# A nanobody against tRNA-specific adenosine deaminase, side chain by side chain

The starting design was a nanobody that sat across several loops and helices of an alphaproteobacterial tRNA-specific adenosine deaminase, touching it with all three CDRs and part of its framework. Every structure and outcome here was computed, and none was measured.

Target sequence: MNDSKISQTPPNTEAHTTPMQRALVEAKAAAARGEVPVGAVITNPKGYVIAANGNRIIEYADPTAHAEILVIREATSVLQNERLVGCNLYVTLEPCPMCAGAISLARIKRLYYGAADEKAGGADHGVRLFSHPSCHHRPEVYGGIEEFACATILRDFFAVKRQS

Starting nanobody: DVQLVESGGGLVQPGGSLRLSCAASGFTFDDSVTSWFRQAPGKEREFIGAISQRGGTTYYADSEKGRFTISRDNSKNTLYLQMNSLRPEDTAVYYCAARIFEDGSPRGYELYWGQGTLVTVSS

Co-folded model of the target and the binder:
């Protein structure tokens, strides 16, 4: 994404934020709410962010309040359309089976995810929903986007040791 | 059999300090991410802070002003909240919570809540 308006203002204007970097901002905000730090954004076909959110499972007392579900709902409201044709979804952690199903129902064109979820994932791991015969619409799927940053925020939240 | 039992609440004067404890049993405490929340009368439950399984990372709500410190002692299966410079607005029931992870997935956890301990800040 290169939709920056380069400012003549001194160095603090270096920022143009990729959609995954914006999703990481939402993941950090989720951690500051006491949620598992997962963030997501949806861009419209022209590449503009139209929804951004993070996990709110504890806040809403809702086990389905995953970042992906929340941004799908925001984007459909913004576009006044239950289909998000041509839209792309960026999420910091591989979608679970529920969210993979929602992505298919929403007709998302491309899914970009950061860290893999080998045990509980629904896209490239676990049930691999998009490869299932019952899945009639599947996005293009690209994992590993900003993978180190996405994995790091999760490891920091859990403090799971890699080797010790 | 999972239990989280808060203690250390009570009446304290403004400007005072209080240390809350949360004793955990019925699970492997080292495999949990633990948190403190509070709920004042008539208000929604508010996140205070969380601490990683081994204490290496702490998270605090953006509204927290550095008066509260979360810590844990895995050898005693206990989570702590040190509260300083207490104000009447800190009056609430304080809850500990634990996410217990079983399979190494960020989404593969069980969430448990304690029963709460009342903190009253009043002159």
């Amino acid at each position: 994404m290169n939709d920056s308006k380069i400012s003549q203002t001194p160095p603090n204007t270096e920022a143009h934020t990729t959609p995954m970097q914006r999703a990481l901002v939402e993941a950090k905000a989720a951690a500051a709410r006491g949620e598992v730090p997962v963030g997501a954004v949806i861009t419209n076909p022209k590449g503009y962010v139209i929804a951004a959110n993070g996990n709110r499972i504890i806040e809403y007392a809702d086990p389905t309040a995953h970042a992906e579900i929340l941004v799908i709902r925001e984007a459909t409201s913004v576009l006044q359309n239950e289909r998000l044709v041509g839209c792309n979804l960026y999420v910091t952690l591989e979608p679970c089976p529920m969210c993979a199903g929602a992505i298919s129902l929403a007709r998302i064109k491309r899914l970009y995810y950061g860290a893999a979820d080998e045990k509980a994932g629904g896209a490239d791991h676990g049930v691999r929903l998009f490869s299932h015969p019952s899945c009639h619409h599947r996005p293009e799927v690209y994992g590993g986007i900003e993978e180190f940053a996405c994995a790091t925020i999760l490891r920091d939240f859990f403090a799971v040791k890699r080797q010790s | 059999d999972v239990q989280l039992v808060e203690s250390g609440g009570g009446l304290v004067q403004p400007g005072g300090s209080l240390r809350l404890s949360c004793a955990a049993s019925g699970f492997t405490f080292d495999d949990s991410v633990t948190s403190w929340f509070r709920q004042a009368p008539g208000k929604e439950r508010e996140f205070i802070g969380a601490i990683s399984q081994r204490g290496g990372t702490t998270y605090y709500a953006d509204s927290e002003k550095g008066r509260f410190t979360i810590s844990r002692d895995n050898s005693k299966n206990t989570l702590y909240l040190q509260m300083n410079s207490l104000r009447p607005e800190d009056t609430a029931v304080y809850y500990c919570a634990a996410r217990i992870f079983e399979d190494g997935s960020p989404r593969g956890y069980e969430l448990y809540w304690g029963q709460g301990t009342l903190v009253t800040v009043s002159s």

Numbering runs sequentially along each chain, without an antibody scheme. In CDR3, Arg107 reached the target's His66, Glu68 and Asp117, while Ser105 also hydrogen-bonded to Asp117. The binder's Val33, Gln53, Tyr59, Phe101 and Pro106 gathered around the target's Phe157 and Phe158, and its Phe37, Leu111 and Trp113 covered the target's Ile58.

Each candidate was made from, and compared with, the reference, meaning the best design up to that point.

## CDR2 and the polar contacts of CDR3

The first candidate paired S52L with T57R in CDR2 and was predicted to bind worse. Ser52 had only grazed the target, while Thr57 had hydrogen-bonded to the backbone of the target's Asp156. The candidate could not be placed reliably. Larger side chains may have crowded this edge, but neither mutation could be blamed individually.

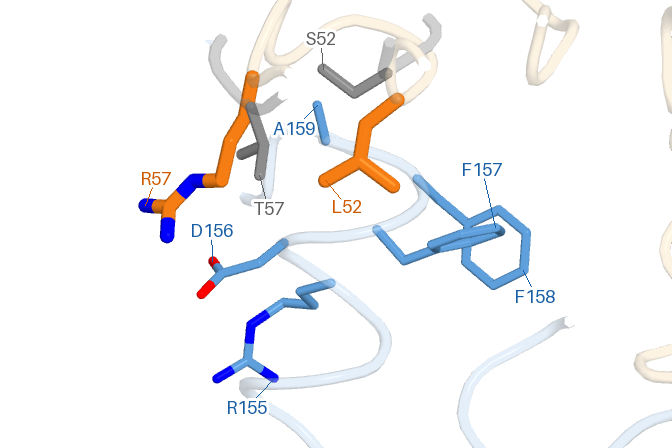
S52L and T57R laid onto the earlier pose near the target's Asp156, Phe157 and Ala159, with old side chains gray, new ones orange and target residues blue. Dashes in these pictures mark polar contacts in a single prediction; the description keeps to bonds found in a majority of the models.

Combining T57S with R107S gave a predicted loss. Arg107 had formed salt bridges with the target's Glu68 and Asp117, hydrogen-bonded to His66 and rested against Leu93, whereas serine offered only a hydrogen bond to Asp117. Ser57 also lost the bond to the target's Asp156. Removing a positive charge from an acidic pocket seemed costly, though the two effects were not separated.

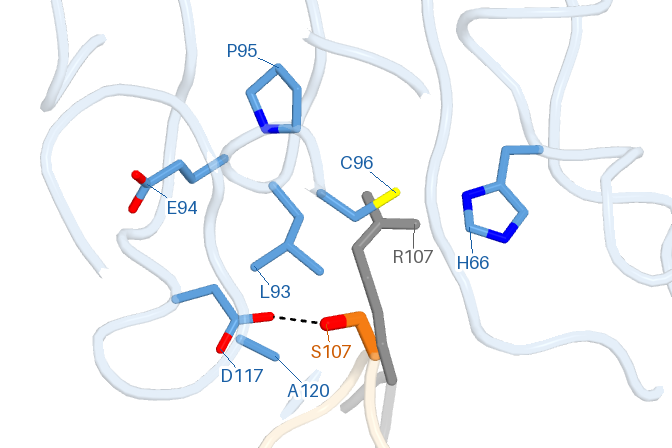
R107S among the target's His66, Leu93 and Asp117.

S105T, in CDR3, was predicted to bind far more weakly. Serine had hydrogen-bonded to the target's Asp117, and with threonine no dependable binding arrangement emerged. Since threonine keeps the hydroxyl, its extra methyl group may have lacked room or disturbed the loop.

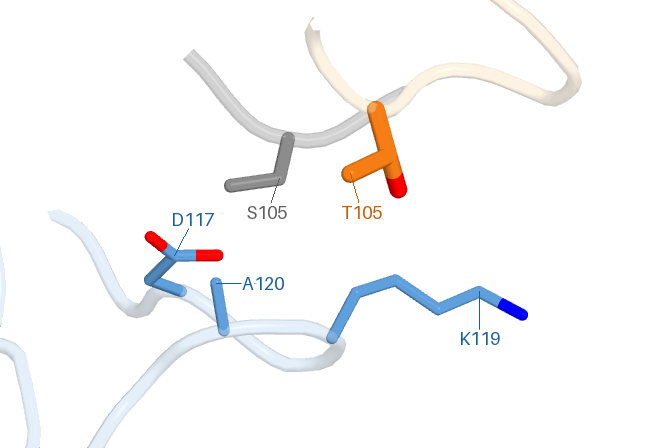
S105T laid onto the earlier pose beside the target's Asp117, Lys119 and Ala120.

## Around the target's phenylalanine pair

E102Y, also in CDR3, brought a predicted gain and became part of the reference. Neither glutamate nor tyrosine touched the target consistently, and the binder's Arg107 stopped packing against the target's His66, so the contacts did not explain the result. An effect on loop shape or overall charge was possible.

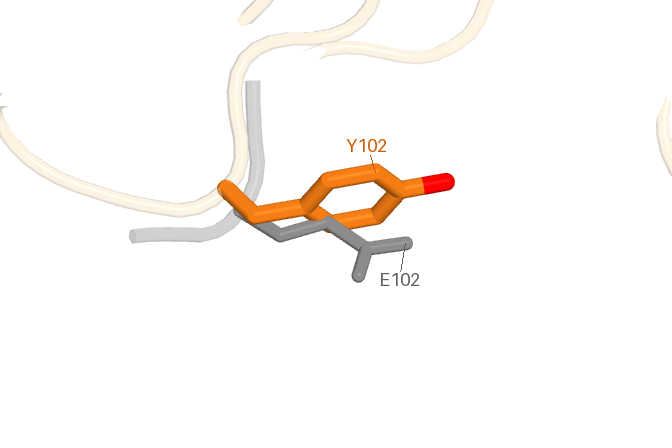
E102Y, with no target residue close enough to be drawn.

Next door, F101Y was predicted to bind worse. Both rings lay against the target's Phe158, but the binder's Arg99 lost contact with the target's Phe157. Arg107 also gave up its salt bridge to the target's Asp117 while regaining packing against His66. The added hydroxyl may have suited this oily patch poorly and nudged the loop.

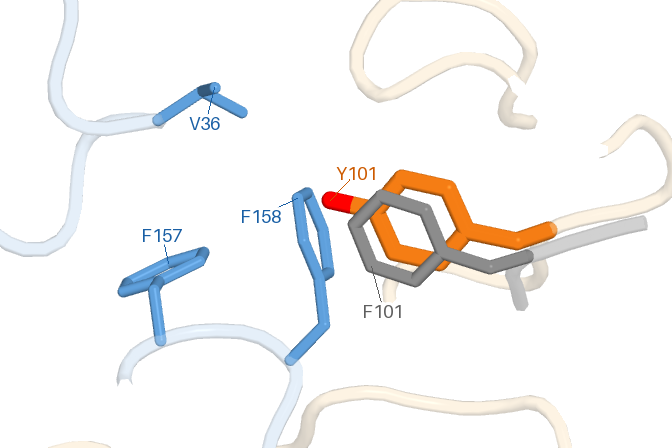
F101Y beside the target's Val36, Phe157 and Phe158.

In CDR2, G56S left predicted binding about the same and was not carried forward. Neither residue made a lasting contact with the target, consistent with a position that had room for a small side chain.

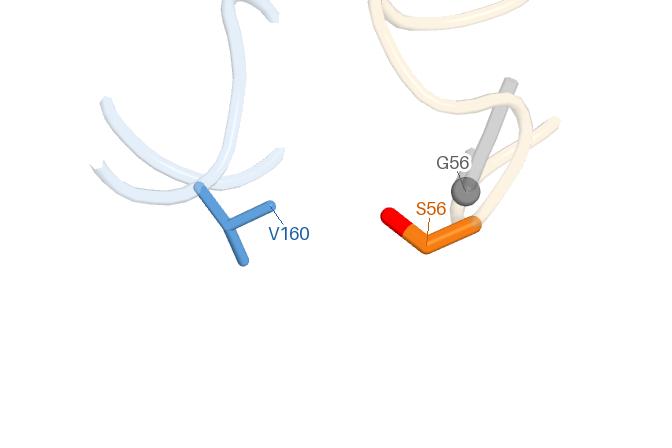
G56S near the target's Val160.

T57D produced a predicted loss. Threonine's hydrogen bond to the backbone of the target's Asp156 disappeared, and the new aspartate sat against that same acidic residue. Repulsion between the neighbouring negative charges was a likely cause.

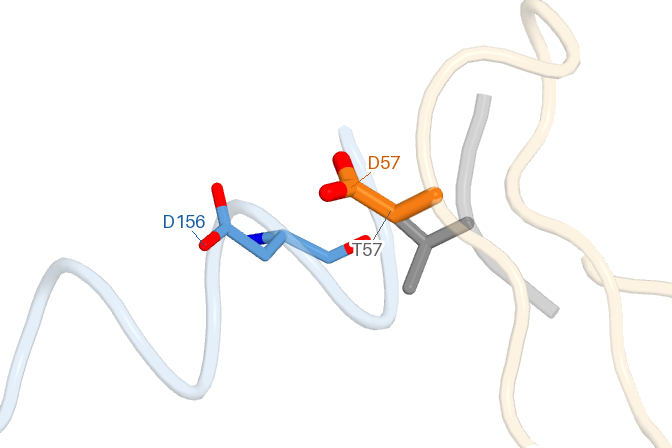
T57D next to the target's Asp156.

With Y59F, in CDR2, the prediction hardly moved, and the reference stayed. Phenylalanine kept tyrosine's packing against the target's Ala31 and Phe157 and added contact with Asp156. The ring appeared to matter more than its hydroxyl.

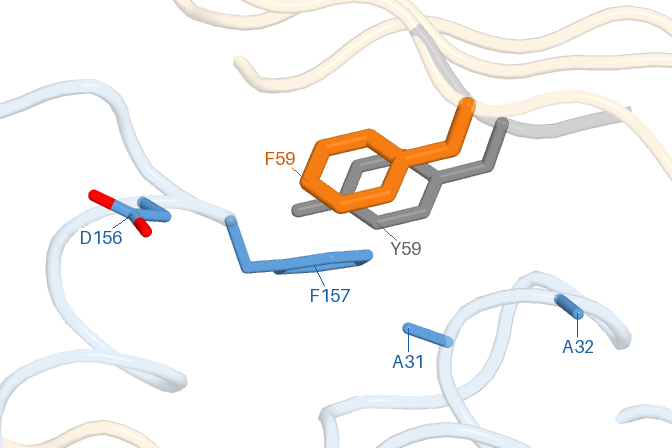
Y59F with the target's Ala31, Asp156 and Phe157.

## The Asp117 pocket and the surrounding surface

Y109F made the same swap in CDR3, with no clear predicted change, and was not kept. The ring stayed on the target's Val36 and also reached Ile57. Meanwhile, the binder's Arg107 traded its salt bridge with the target's Asp117 for a hydrogen bond to the Leu93 backbone, so gains and losses may have balanced.

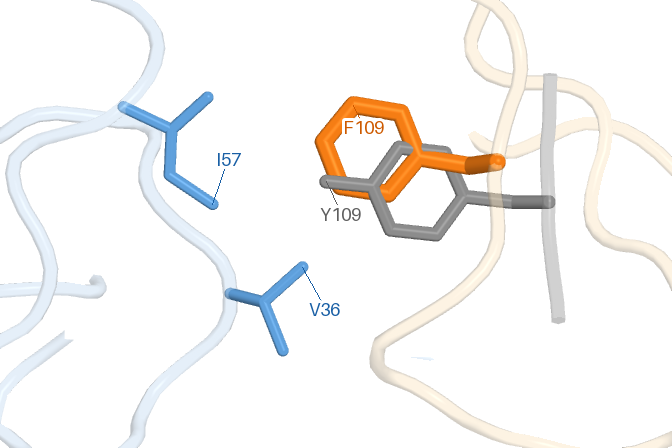
Y109F beside the target's Val36 and Ile57.

A candidate carrying Y59F and S105L showed a large predicted loss. Leu105 leaned on the target's Lys119 in place of serine's hydrogen bond to Asp117, and the binder's Arg107 lost its bridge to that aspartate too. Phe59 now met the target's Arg33 and Glu59 instead of Ala31 and Phe157, suggesting that the nanobody had shifted. Because Y59F alone had been neutral, S105L was the likelier culprit.

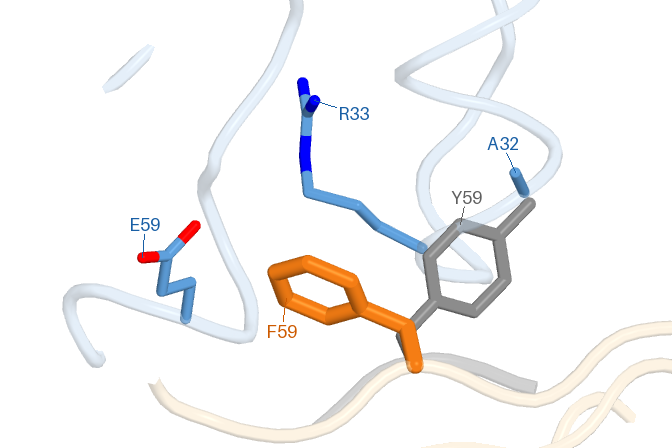
Y59F near the target's Ala32, Arg33 and Glu59, with the old binder laid onto the new pose.

R107L was predicted to bind more weakly. In the reference, arginine bridged to the target's Glu68 and Asp117, hydrogen-bonded to His66 and the Glu94 backbone, and lay along Leu93, Cys96 and Ala120. Leucine retained only the Leu93 contact. This pocket appeared to favor a long side chain with a positive, hydrogen-bonding tip.

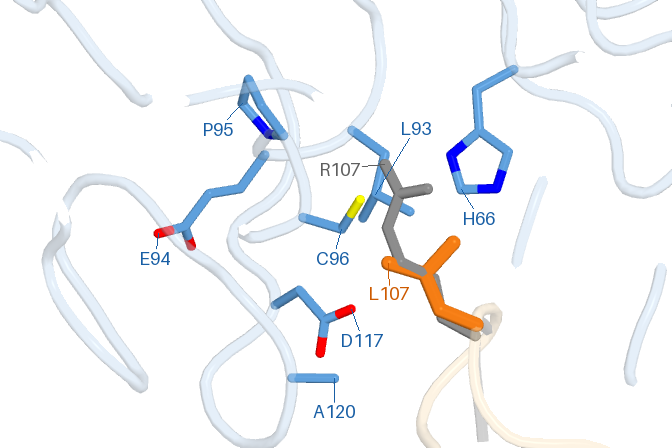
R107L among the target's His66, Leu93, Glu94, Cys96 and Asp117.

## The rim of the interface

R54M, in CDR2, made little predicted difference and was left behind. Arginine had held no stable contact, and methionine merely brushed the target's Val160, so neither seemed to contribute much.

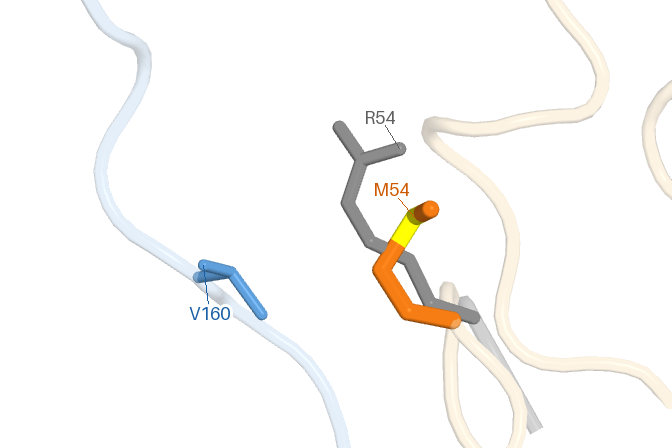
R54M near the target's Val160.

Together, G104D and G108N were predicted to bind more tightly, and both joined E102Y in the reference. Neither CDR3 glycine had engaged the target steadily. Asp104 now formed a salt bridge with the target's Lys119, while Asn108 lightly touched Lys119 and Ala120. The charge pair was a plausible explanation, and replacing glycines can also stiffen a loop, but neither mutation was tested alone.

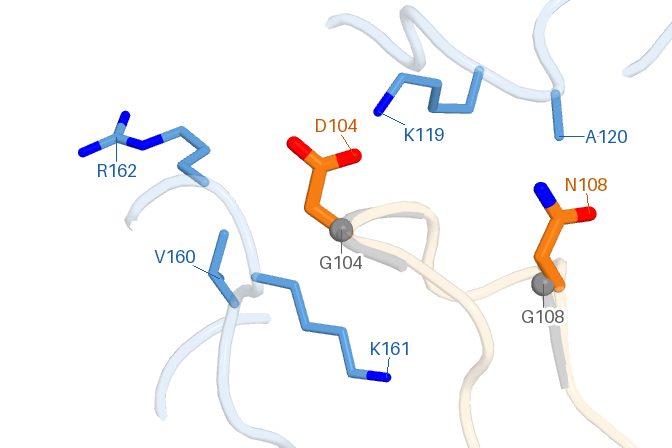
G104D and G108N with target residues including Lys119 and Ala120.

S52T was predicted to bind about as well as the reference and was not adopted. Threonine settled against the target's Phe157, which serine had only skimmed, but the binder's Thr57 lost its hydrogen bond and packing with the target's Asp156. One contact may have compensated for the other.

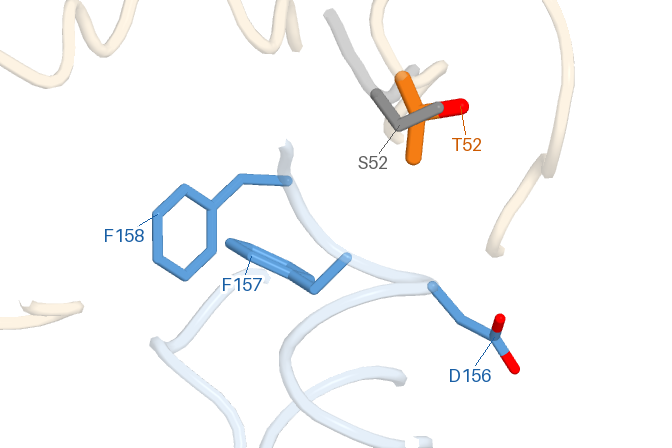
S52T beside the target's Asp156, Phe157 and Phe158.

## The hydrophobic surface under CDR3

For R99F, the result was a predicted gain, and this candidate became the reference. Arginine had hydrogen-bonded to the backbone of the target's Gly34. Phenylalanine gave up that bond and nestled among the target's Val36, Ile58 and Phe157, and the binder's Phe101 gained contact with Phe157 as well. An aromatic ring probably matched these nonpolar surroundings better than a charged group.

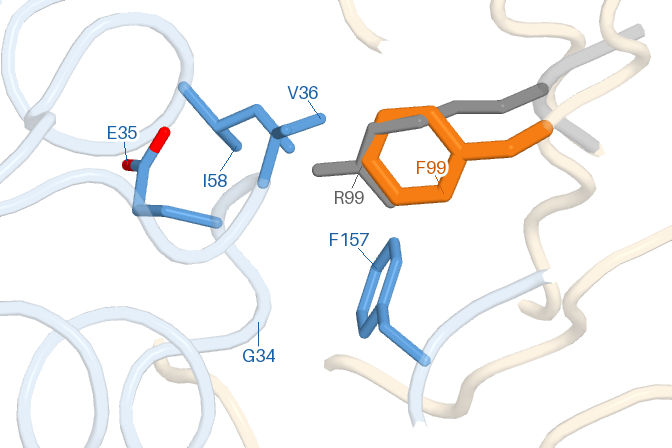
R99F among the target's Gly34, Val36, Ile58 and Phe157.

P106H was predicted to bind much worse. Proline had fitted against the target's Leu93, Leu154 and Phe158, and histidine lost the Leu93 contact. Farther away, the binder's Phe99 and Phe101 came off the target's Phe157, and Gln53 lost its hydrogen bond to the target's Ala159 backbone. Such widespread changes suggested that proline's compact, rigid ring had helped position the loop.

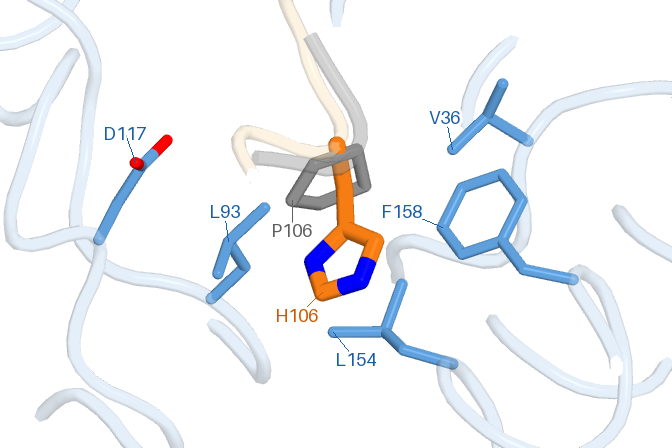
P106H with the target's Leu93, Leu154 and Phe158.

F99Y left predicted binding essentially level, so phenylalanine stayed. Tyrosine kept contact with the target's Ile58 and Phe157, lost Val36, and both touched Gly34 and hydrogen-bonded to its backbone. Arginine had bonded there too, so the ring shared by tyrosine and phenylalanine looked like the useful feature.

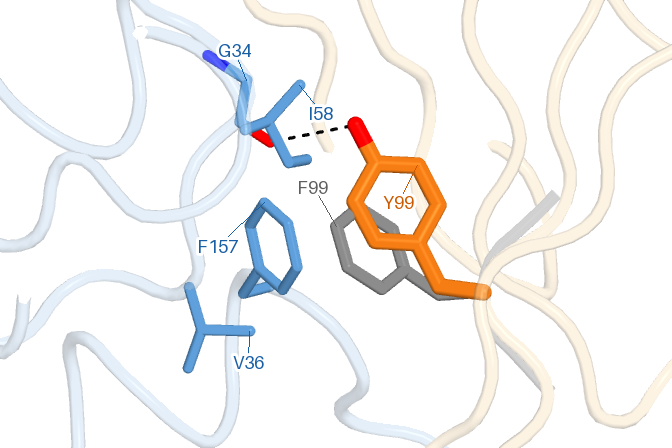
F99Y among the target's Gly34, Val36, Ile58 and Phe157.

## The whole interface

The best design carried R99F, E102Y, G104D and G108N, all in CDR3. It was predicted to bind far better than the start, and its interface was modelled with confidence.

Final nanobody: DVQLVESGGGLVQPGGSLRLSCAASGFTFDDSVTSWFRQAPGKEREFIGAISQRGGTTYYADSEKGRFTISRDNSKNTLYLQMNSLRPEDTAVYYCAAFIFYDDSPRNYELYWGQGTLVTVSS

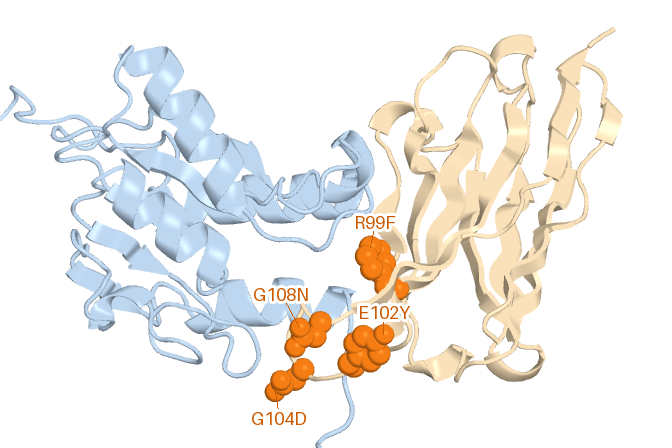
The final complex, with the target pale blue, the binder pale orange and side chains that differ from the start as orange spheres.

The predictions favored nonpolar cover for the target's Val36, Ile58, Phe157 and Phe158. On the binder, that meant an aromatic ring at 99, phenylalanine at 101 and proline at 106, with either tyrosine or phenylalanine at 59 and 109. The binder's Val33, Phe37, Leu111 and Trp113 added to that cover but were never varied.

At the polar pocket, the predictions favored Arg107 facing the target's His66, Glu68 and Asp117, alongside a small serine at binder position 105. They also preferred Asp104 and Asn108, as a pair, near the target's Lys119, and tyrosine over glutamate at binder position 102 for unclear reasons. Binder positions 52, 54 and 56 tolerated the single mutations tried.

The changes to avoid, by these predictions, were extra bulk at binder position 105, histidine at 106, loss of the arginine at 107, a hydroxyl on the ring at 101, and an acidic residue at 57 facing the target's Asp156.